# Tuning an antibody Fv against a bacterial acyl carrier protein

Target acyl carrier protein: METITRKKIEQSCLQTIAVEMGLKSNDLNTEMNLRDDLDIVSLDAMNIIMALEDEFKIEADIETVLEMQKVSDIIDHLEIRINS

Starting Fv: VH: QITLKESGPTLVKPTQTLTLTCTFSGFSLSTTFMEVSWIRQPPGKALEWLASIDYDDDKHYNPSLKSRLTVTKDTSKNQVVLTMTNMDPVDTATYYCARIDGTYMDYWGQGTLVTVSS VL: DIQMTQSPSSLSTSVGDRVTITCRASQDIIKYLAWYQQKPGKAPKLLIYDASKLQSGVASRFSGSGSGTDFTFTISSLQPEDVATYFCQQAYSDPLTFGQGTKLEIK

The two are predicted to dock like this:
């Protein structure tokens, strides 16, 4: 049984951020800080996570969402949840 | 305008190495999520994905052919090169290069027919 | 490898008819499915991506639906220029794999 690659999770994540924040996905990368680089506040982060959960049919852990600082933190979380 | 074009020999002999070049314009492999992929189609048969190389220099190969394939890029020249060793008559096909913008092959070259025969 | 099983293998119908082609994946691929049109001697053309999204510049009579393992491609009203082979492709995991194609002809 084949699993989704981290690269596809990255792409979906950056595209979702782009849509939610009105940015271009080509201008984003995984090392960006959610708050400092992208102006993503807690409500934005929740909306982004909910959209990704709906896409991948997974459920969030609220405590984990509150600890996220970089785009890569979202991707790490998704990879664990999708592939578990 | 996005275009891709395959170039290389149209006739090779069994056991020879095939080298194909994809020259493209209208996009750059320095842009995040851009990839170029190689696909072949034997006459009258299904498409078979061969290899891809992306903006981040990640290379991916069809496992059934991995030992015979090498893909490289020259971003400054807008070129991707496929090398396939030990060619056999069963490898006769039209070879395409295509752009992947994130996930899907949205622009394709016209293809080049490569015939492997004695 | 994810196998893509497409049906029917060929189809002959009349201008104006609704055409339906199905594609089944050997495992859940979520939405990572594309539909292509290929005319004889030509490169494939992307029509539908993410299972249901219409590629820019593609006529609105083309549509796609489905998720998971079962996907459907529809032409709402067949036009003469739609004579081609249609095939699906999964983009969920490597190796990228294609359906065998459906050859569409007009009676």

Binder residues are marked HC (heavy chain) or LC (light chain), and unmarked residues are the target's. Numbering is sequential along each chain.

In the starting complex, HC loops faced the helical residues Lys7, Gln11 and Leu14 and reached Asn26. The LC covered Glu2 to Ile4, plus Lys8, Glu55 and Phe56. All structures were modelled, so every binding effect is a prediction, not a measurement.

## The Lys7 patch and the N-terminal loop

The first variant combined HC Asp54Met with LC Ser93Tyr. The aspartate had formed a salt bridge with Lys7, while the serine grazed Glu2 and Thr3. Predicted affinity was lower. No reliable pose emerged, so the lost charge pairing is only a possible cause.

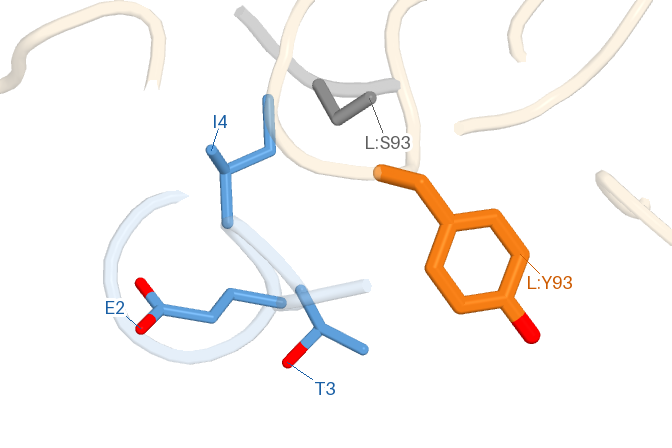
LC Ser93Tyr near Glu2, Thr3 and Ile4, with the old side chain gray, the new one orange and target residues blue. Only one of the repeated predictions is pictured each time, with dashes for its possible hydrogen bonds; a bond that most other predictions lack is treated as absent in the text.

HC Thr32His/Tyr55Gln replaced a threonine whose backbone hydrogen-bonded to Asn26 and a tyrosine lying against Lys7. Predicted binding was essentially unchanged, and the starting Fv remained the current lead. Both newcomers made only glancing contacts. HC Asp56 and HC Asp58 lost their Lys7 bridges, perhaps offset by a new hydrogen bond from LC Ser93 to Thr3's backbone.

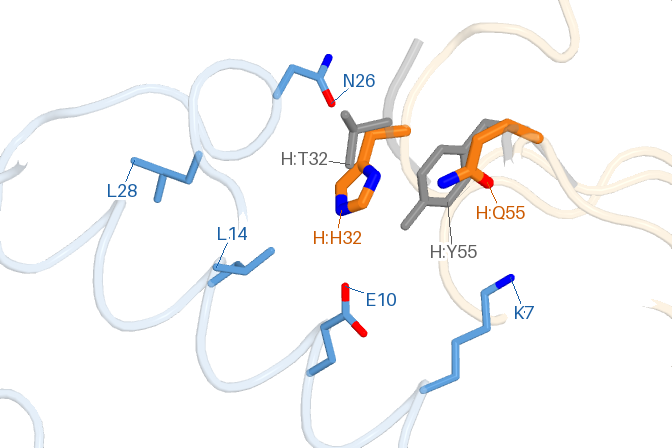
HC Thr32His/Tyr55Gln with Lys7, Leu14 and Asn26.

LC Ile30Leu/Tyr92Phe changed residues resting on Phe56 and on Thr3 and Ile4, respectively. The modelled interaction got stronger, making this the current lead. Leucine additionally reached Lys57 and phenylalanine Glu2, suggesting that broader packing helped.

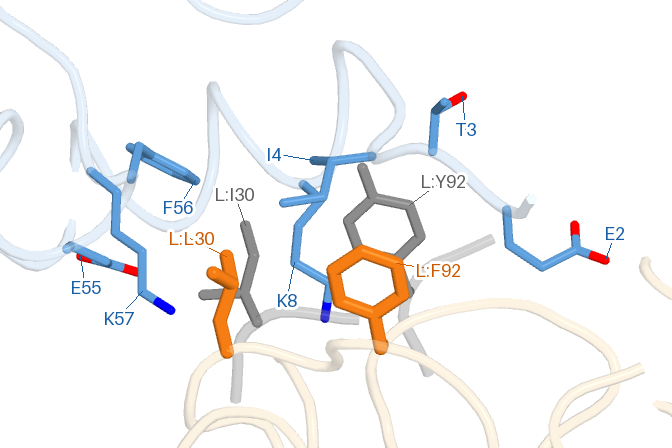
LC Ile30Leu/Tyr92Phe with Glu2, Ile4, Phe56 and Lys57.

## Around Lys8 and Gln11

In HC Phe33Gly/Tyr55Trp, the outgoing phenylalanine had covered Glu10, Gln11 and Leu14, while the tyrosine now only brushed Lys7. Predicted affinity held level, and the swaps were not kept. Neither replacement made much contact. HC Asp101 gained a hydrogen bond to Asn26 as HC Thr103 lost one to Gln11, possibly an even trade.

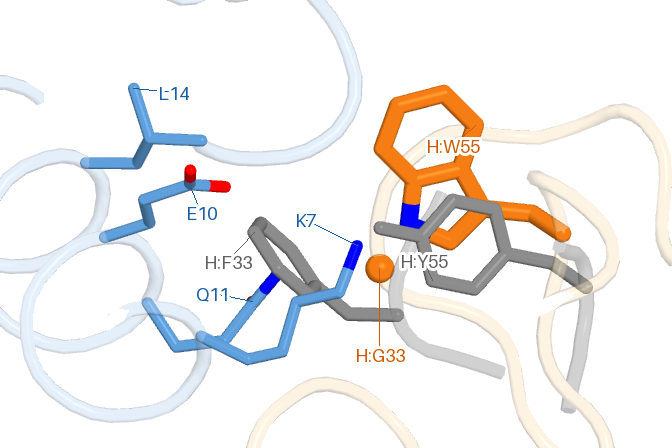
HC Phe33Gly/Tyr55Trp with Lys7, Gln11 and Leu14.

Next came HC Thr103Leu with LC Tyr32Phe/Ala91Ser/Asp94Asn. The threonine had hydrogen-bonded to Gln11, and the tyrosine to Glu55 while touching Ile4 and Lys8. The alanine's backbone bonded to Lys8, and the aspartate skimmed Glu2.

This variant was predicted to bind more tightly and became the current lead. Leucine lay against Lys8 and Gln11, and phenylalanine against Ile4, Ser12 and Phe56. Serine kept the backbone bond, and asparagine stayed peripheral. Nonpolar packing may suit this surface better than the lost hydrogen bonds, though no swap was isolated.

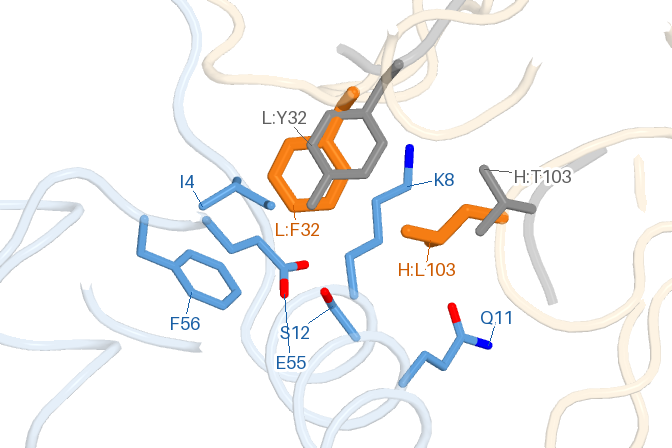
LC Tyr32Phe and HC Thr103Leu with Ile4, Lys8, Gln11 and Phe56.

HC Phe33Gly/Asp58Glu was joined with LC Phe32Leu/Asn94Glu. The HC residues had supplied helix packing and a Lys7 bridge; LC Phe32 touched Ile4, Ser12 and Phe56, and LC Asn94 grazed Glu2 and Lys8. The modelled interaction got weaker. The bridge survived, but glycine offered little contact, and leucine traded Ser12 and Phe56 for Glu55. Losing both rings probably cost packing.

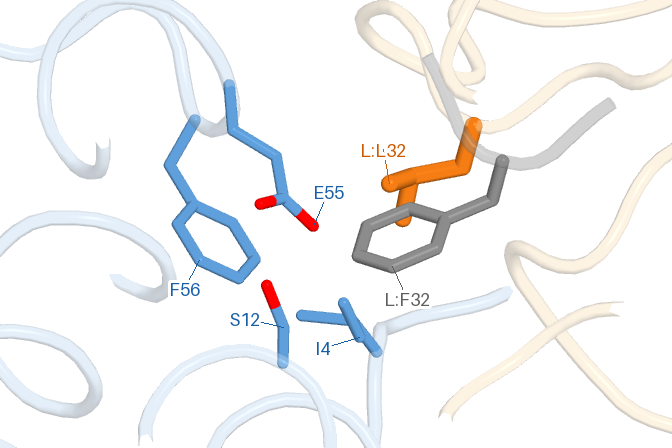
LC Phe32Leu with Ile4, Ser12, Glu55 and Phe56.

LC Ser91Arg/Asn94Thr altered the serine bonded through its backbone to Lys8, along with the same peripheral asparagine. Predicted affinity was far lower. The complex could not be modelled reliably, but a long cation beside Lys8 could cause crowding and repulsion.

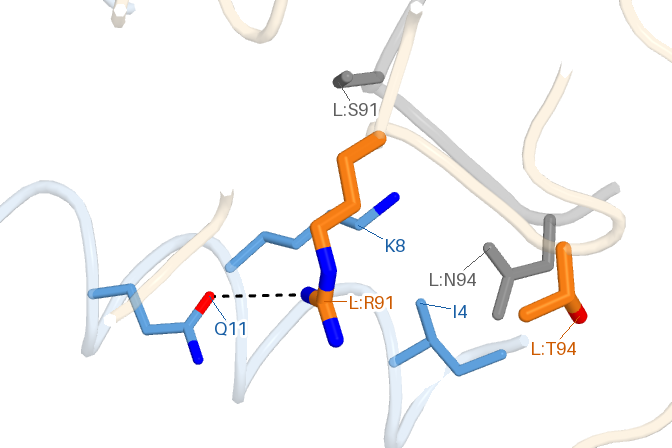
LC Ser91Arg/Asn94Thr with Ile4, Lys8 and Gln11.

## The helix face and its flanks

HC Asp56Trp with LC Asn94Glu replaced a Lys7 salt-bridge partner and a light contact with Glu2 and Lys8. The pair was predicted to diminish binding sharply. No dependable pose explained why, although a bulky, uncharged ring may fit this charged patch poorly.

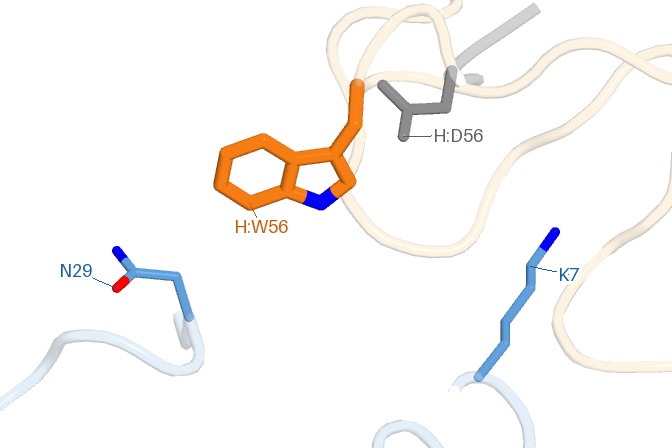
HC Asp56Trp with Lys7 and Asn29.

HC Phe33Gly/Tyr55Trp then returned in the newer background, where the phenylalanine still covered Glu10, Gln11 and Leu14 and the tyrosine brushed Lys7. Predicted affinity was higher, and this became the current lead. Tryptophan settled against Lys7 and Gln11, HC Asp56 added packing with Lys7, and HC Leu103 reached Ser12. Glycine may have made room for the larger ring. The pair had been neutral earlier, so its value apparently depended on its surroundings.

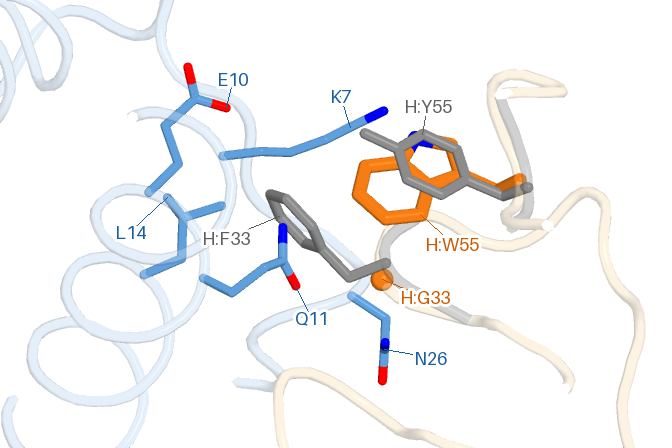
HC Phe33Gly/Tyr55Trp with Lys7, Gln11 and Asn26.

HC Trp55Tyr/Gly102Asn/Leu103Gly came with LC Asn94Glu. Tryptophan and leucine had together covered Lys7, Lys8, Gln11 and Ser12, while glycine grazed Gln11 and asparagine Lys8. The modelled interaction got much weaker. Tyrosine made no lasting contact, HC Gly103 only skimmed Gln11, and HC Asp56 lost Lys7. New contacts, including HC Asn102 with Lys8 and Gln11, apparently could not replace the lost packing.

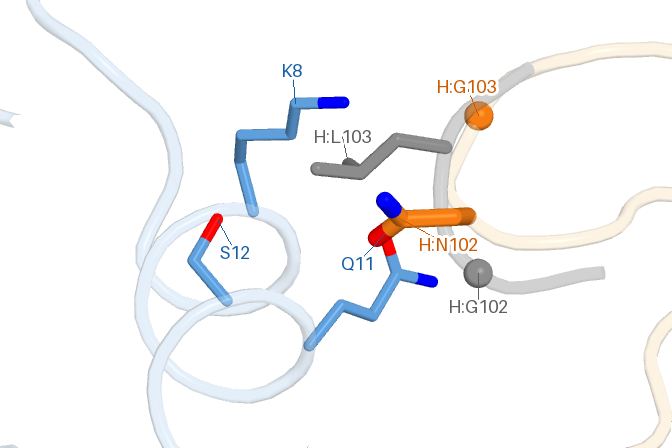
HC Gly102Asn/Leu103Gly with Lys8, Gln11 and Ser12.

HC Trp55Glu/Asp58Val exchanged the ring on Lys7 and Gln11 and an aspartate paired with Lys7. The variant was predicted to bind far more weakly. Glutamate bridged to Lys7 but sat near Glu10, and valine made no stable contact. Moving the bridge likely cost packing and added repulsion.

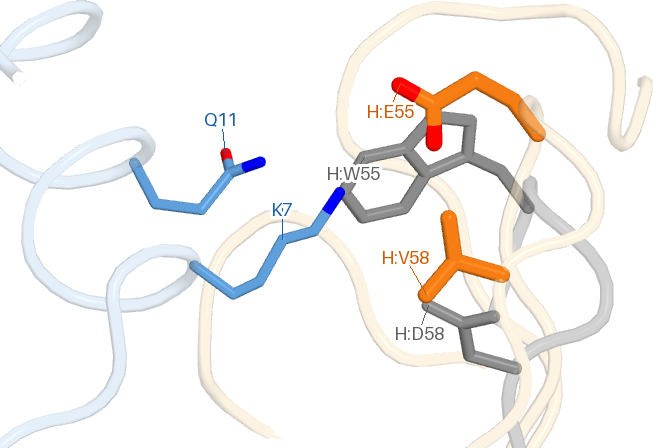
HC Trp55Glu/Asp58Val with Lys7 and Gln11.

HC Trp55Tyr with LC Phe92Gln changed that same tryptophan and the ring covering Thr3 and Ile4. Predicted affinity was much lower. The Fv adopted a different pose, with glutamine touching Thr3 and bonding backbone to backbone with Ile4, while tyrosine only grazed the helix. The original rings may have helped hold the orientation.

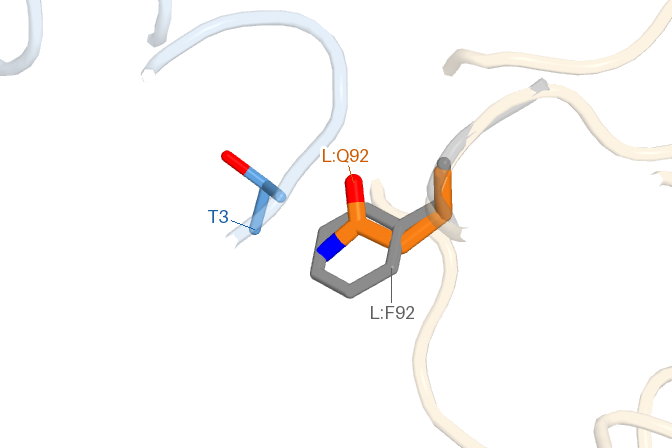
LC Phe92Gln near Thr3, with the old binder laid onto the new pose.

HC Asp54Trp/Leu103Arg replaced a Lys7 salt bridge and the leucine against Lys8, Gln11 and Ser12. The swaps were predicted to diminish binding greatly. No trustworthy pose resulted, but removing an acid and adding a cation near two lysines is plausibly unfavorable.

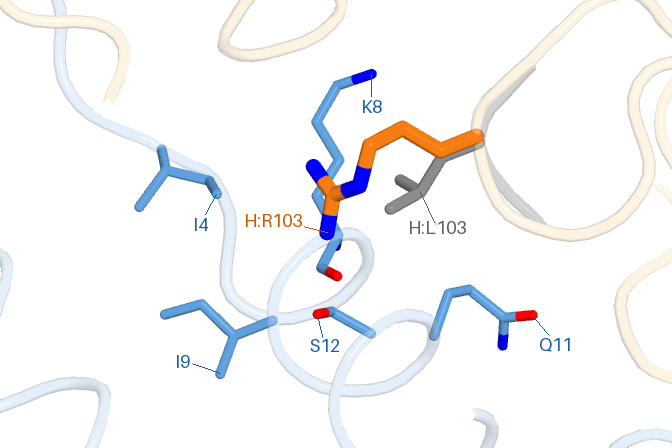
HC Leu103Arg near Lys8, Gln11 and Ser12, with the variant laid onto the earlier design's pose.

HC Trp55Tyr/Leu103Tyr put tyrosines at both positions packed against Gln11. The modelled interaction got far weaker. Without a reliable pose, contacts could not explain it, though tyrosine may be too small at the first position and too bulky at the second.

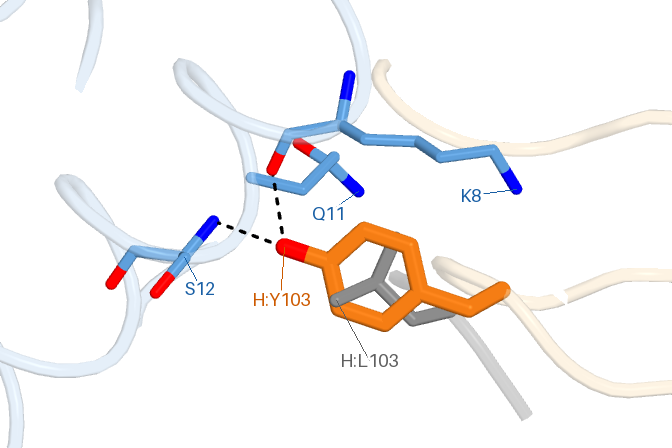
HC Leu103Tyr with Lys8, Gln11 and Ser12.

## The charges at Lys7 and Glu10

HC Thr31Ser/Asp56Lys/Asp58Glu arrived with LC Pro95Ser. The threonine had touched Asn26, both aspartates bridged to Lys7, and the proline had no persistent contact. The set was predicted to boost binding and became the current lead.

HC Lys56 paired with Glu10, and HC Glu35 picked up Lys7, which HC Glu58 only brushed. Neither serine engaged the target, but HC Thr32 gained Asn26 packing and a hydrogen bond to Leu28's backbone. Matching both target charges may have outweighed some lost packing at Lys7 and Ser12.

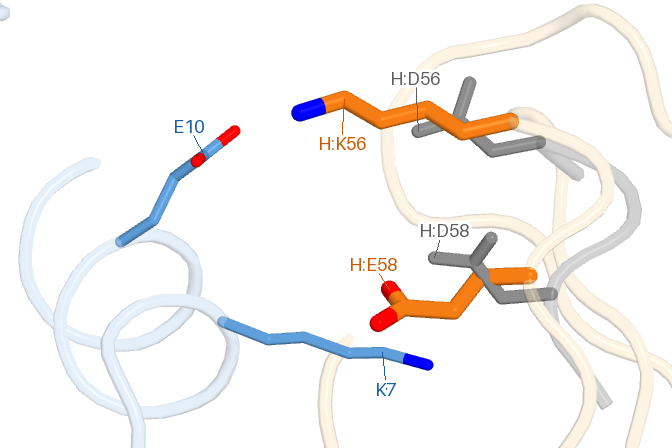
HC Asp56Lys/Asp58Glu with Lys7 and Glu10.

HC Lys56Asp/His60Ser was combined with LC Ser91Ala/Phe92Tyr. Lysine had bridged to Glu10, histidine grazed Lys7, serine bonded to Lys8 through backbone and side chain, and phenylalanine covered Thr3 and Ile4. Predicted affinity was lower. Both HC positions lost contact and alanine kept only the backbone bond, while tyrosine preserved the packing. The missing polar contacts seem the likeliest cause.

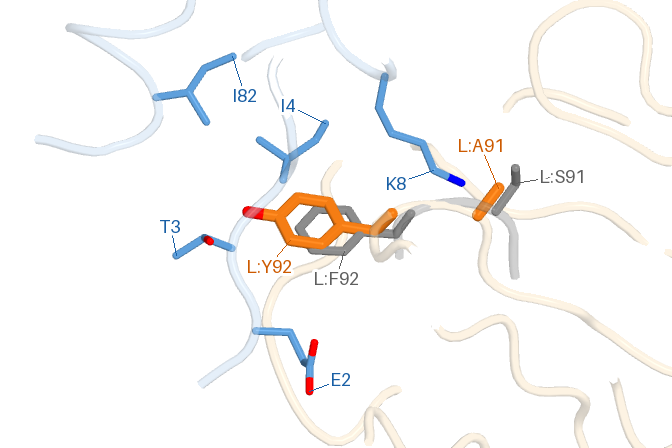
LC Ser91Ala/Phe92Tyr with Thr3, Ile4 and Lys8.

## The whole interface

The best design carried HC Thr31Ser/Phe33Gly/Tyr55Trp/Asp56Lys/Asp58Glu/Thr103Leu and LC Ile30Leu/Tyr32Phe/Ala91Ser/Tyr92Phe/Asp94Asn/Pro95Ser. It was predicted to bind far more tightly than the start, with a confidently modelled interface.

Final Fv: VH: QITLKESGPTLVKPTQTLTLTCTFSGFSLSSTGMEVSWIRQPPGKALEWLASIDWKDEKHYNPSLKSRLTVTKDTSKNQVVLTMTNMDPVDTATYYCARIDGLYMDYWGQGTLVTVSS VL: DIQMTQSPSSLSTSVGDRVTITCRASQDILKFLAWYQQKPGKAPKLLIYDASKLQSGVASRFSGSGSGTDFTFTISSLQPEDVATYFCQQSFSNSLTFGQGTKLEIK

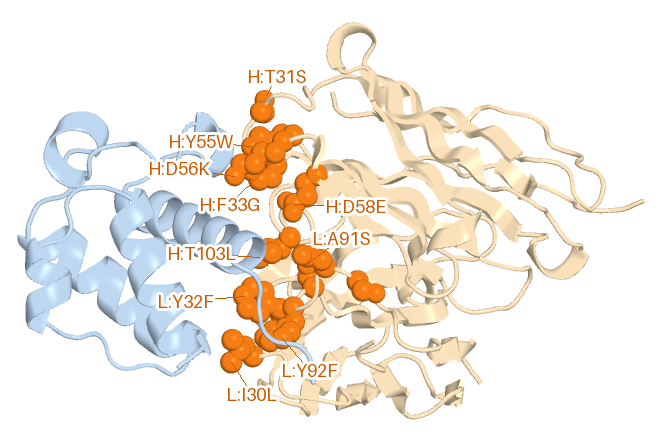
The final complex, with the target pale blue, the binder pale orange and side chains that differ from the start as orange spheres.

The predictions favor nonpolar packing across both chains: HC Trp55 and HC Leu103 around Gln11, LC Phe32 and LC Phe92 around Ile4, and LC Leu30 against Phe56 and Lys57. The tryptophan was favored together with HC Gly33.

Around that packing, they favor matched polar partners: HC Asp54 and HC Glu35 for Lys7, HC Lys56 for Glu10, a small LC Ser91 for Lys8, and HC Thr32 and HC Asp101 for Asn26.

They disfavor arginine near Lys8, tryptophan at HC 54 or 56, and replacing HC Trp55 or HC Leu103 once established. Because swaps always came in groups, these preferences apply most safely to the combinations tried.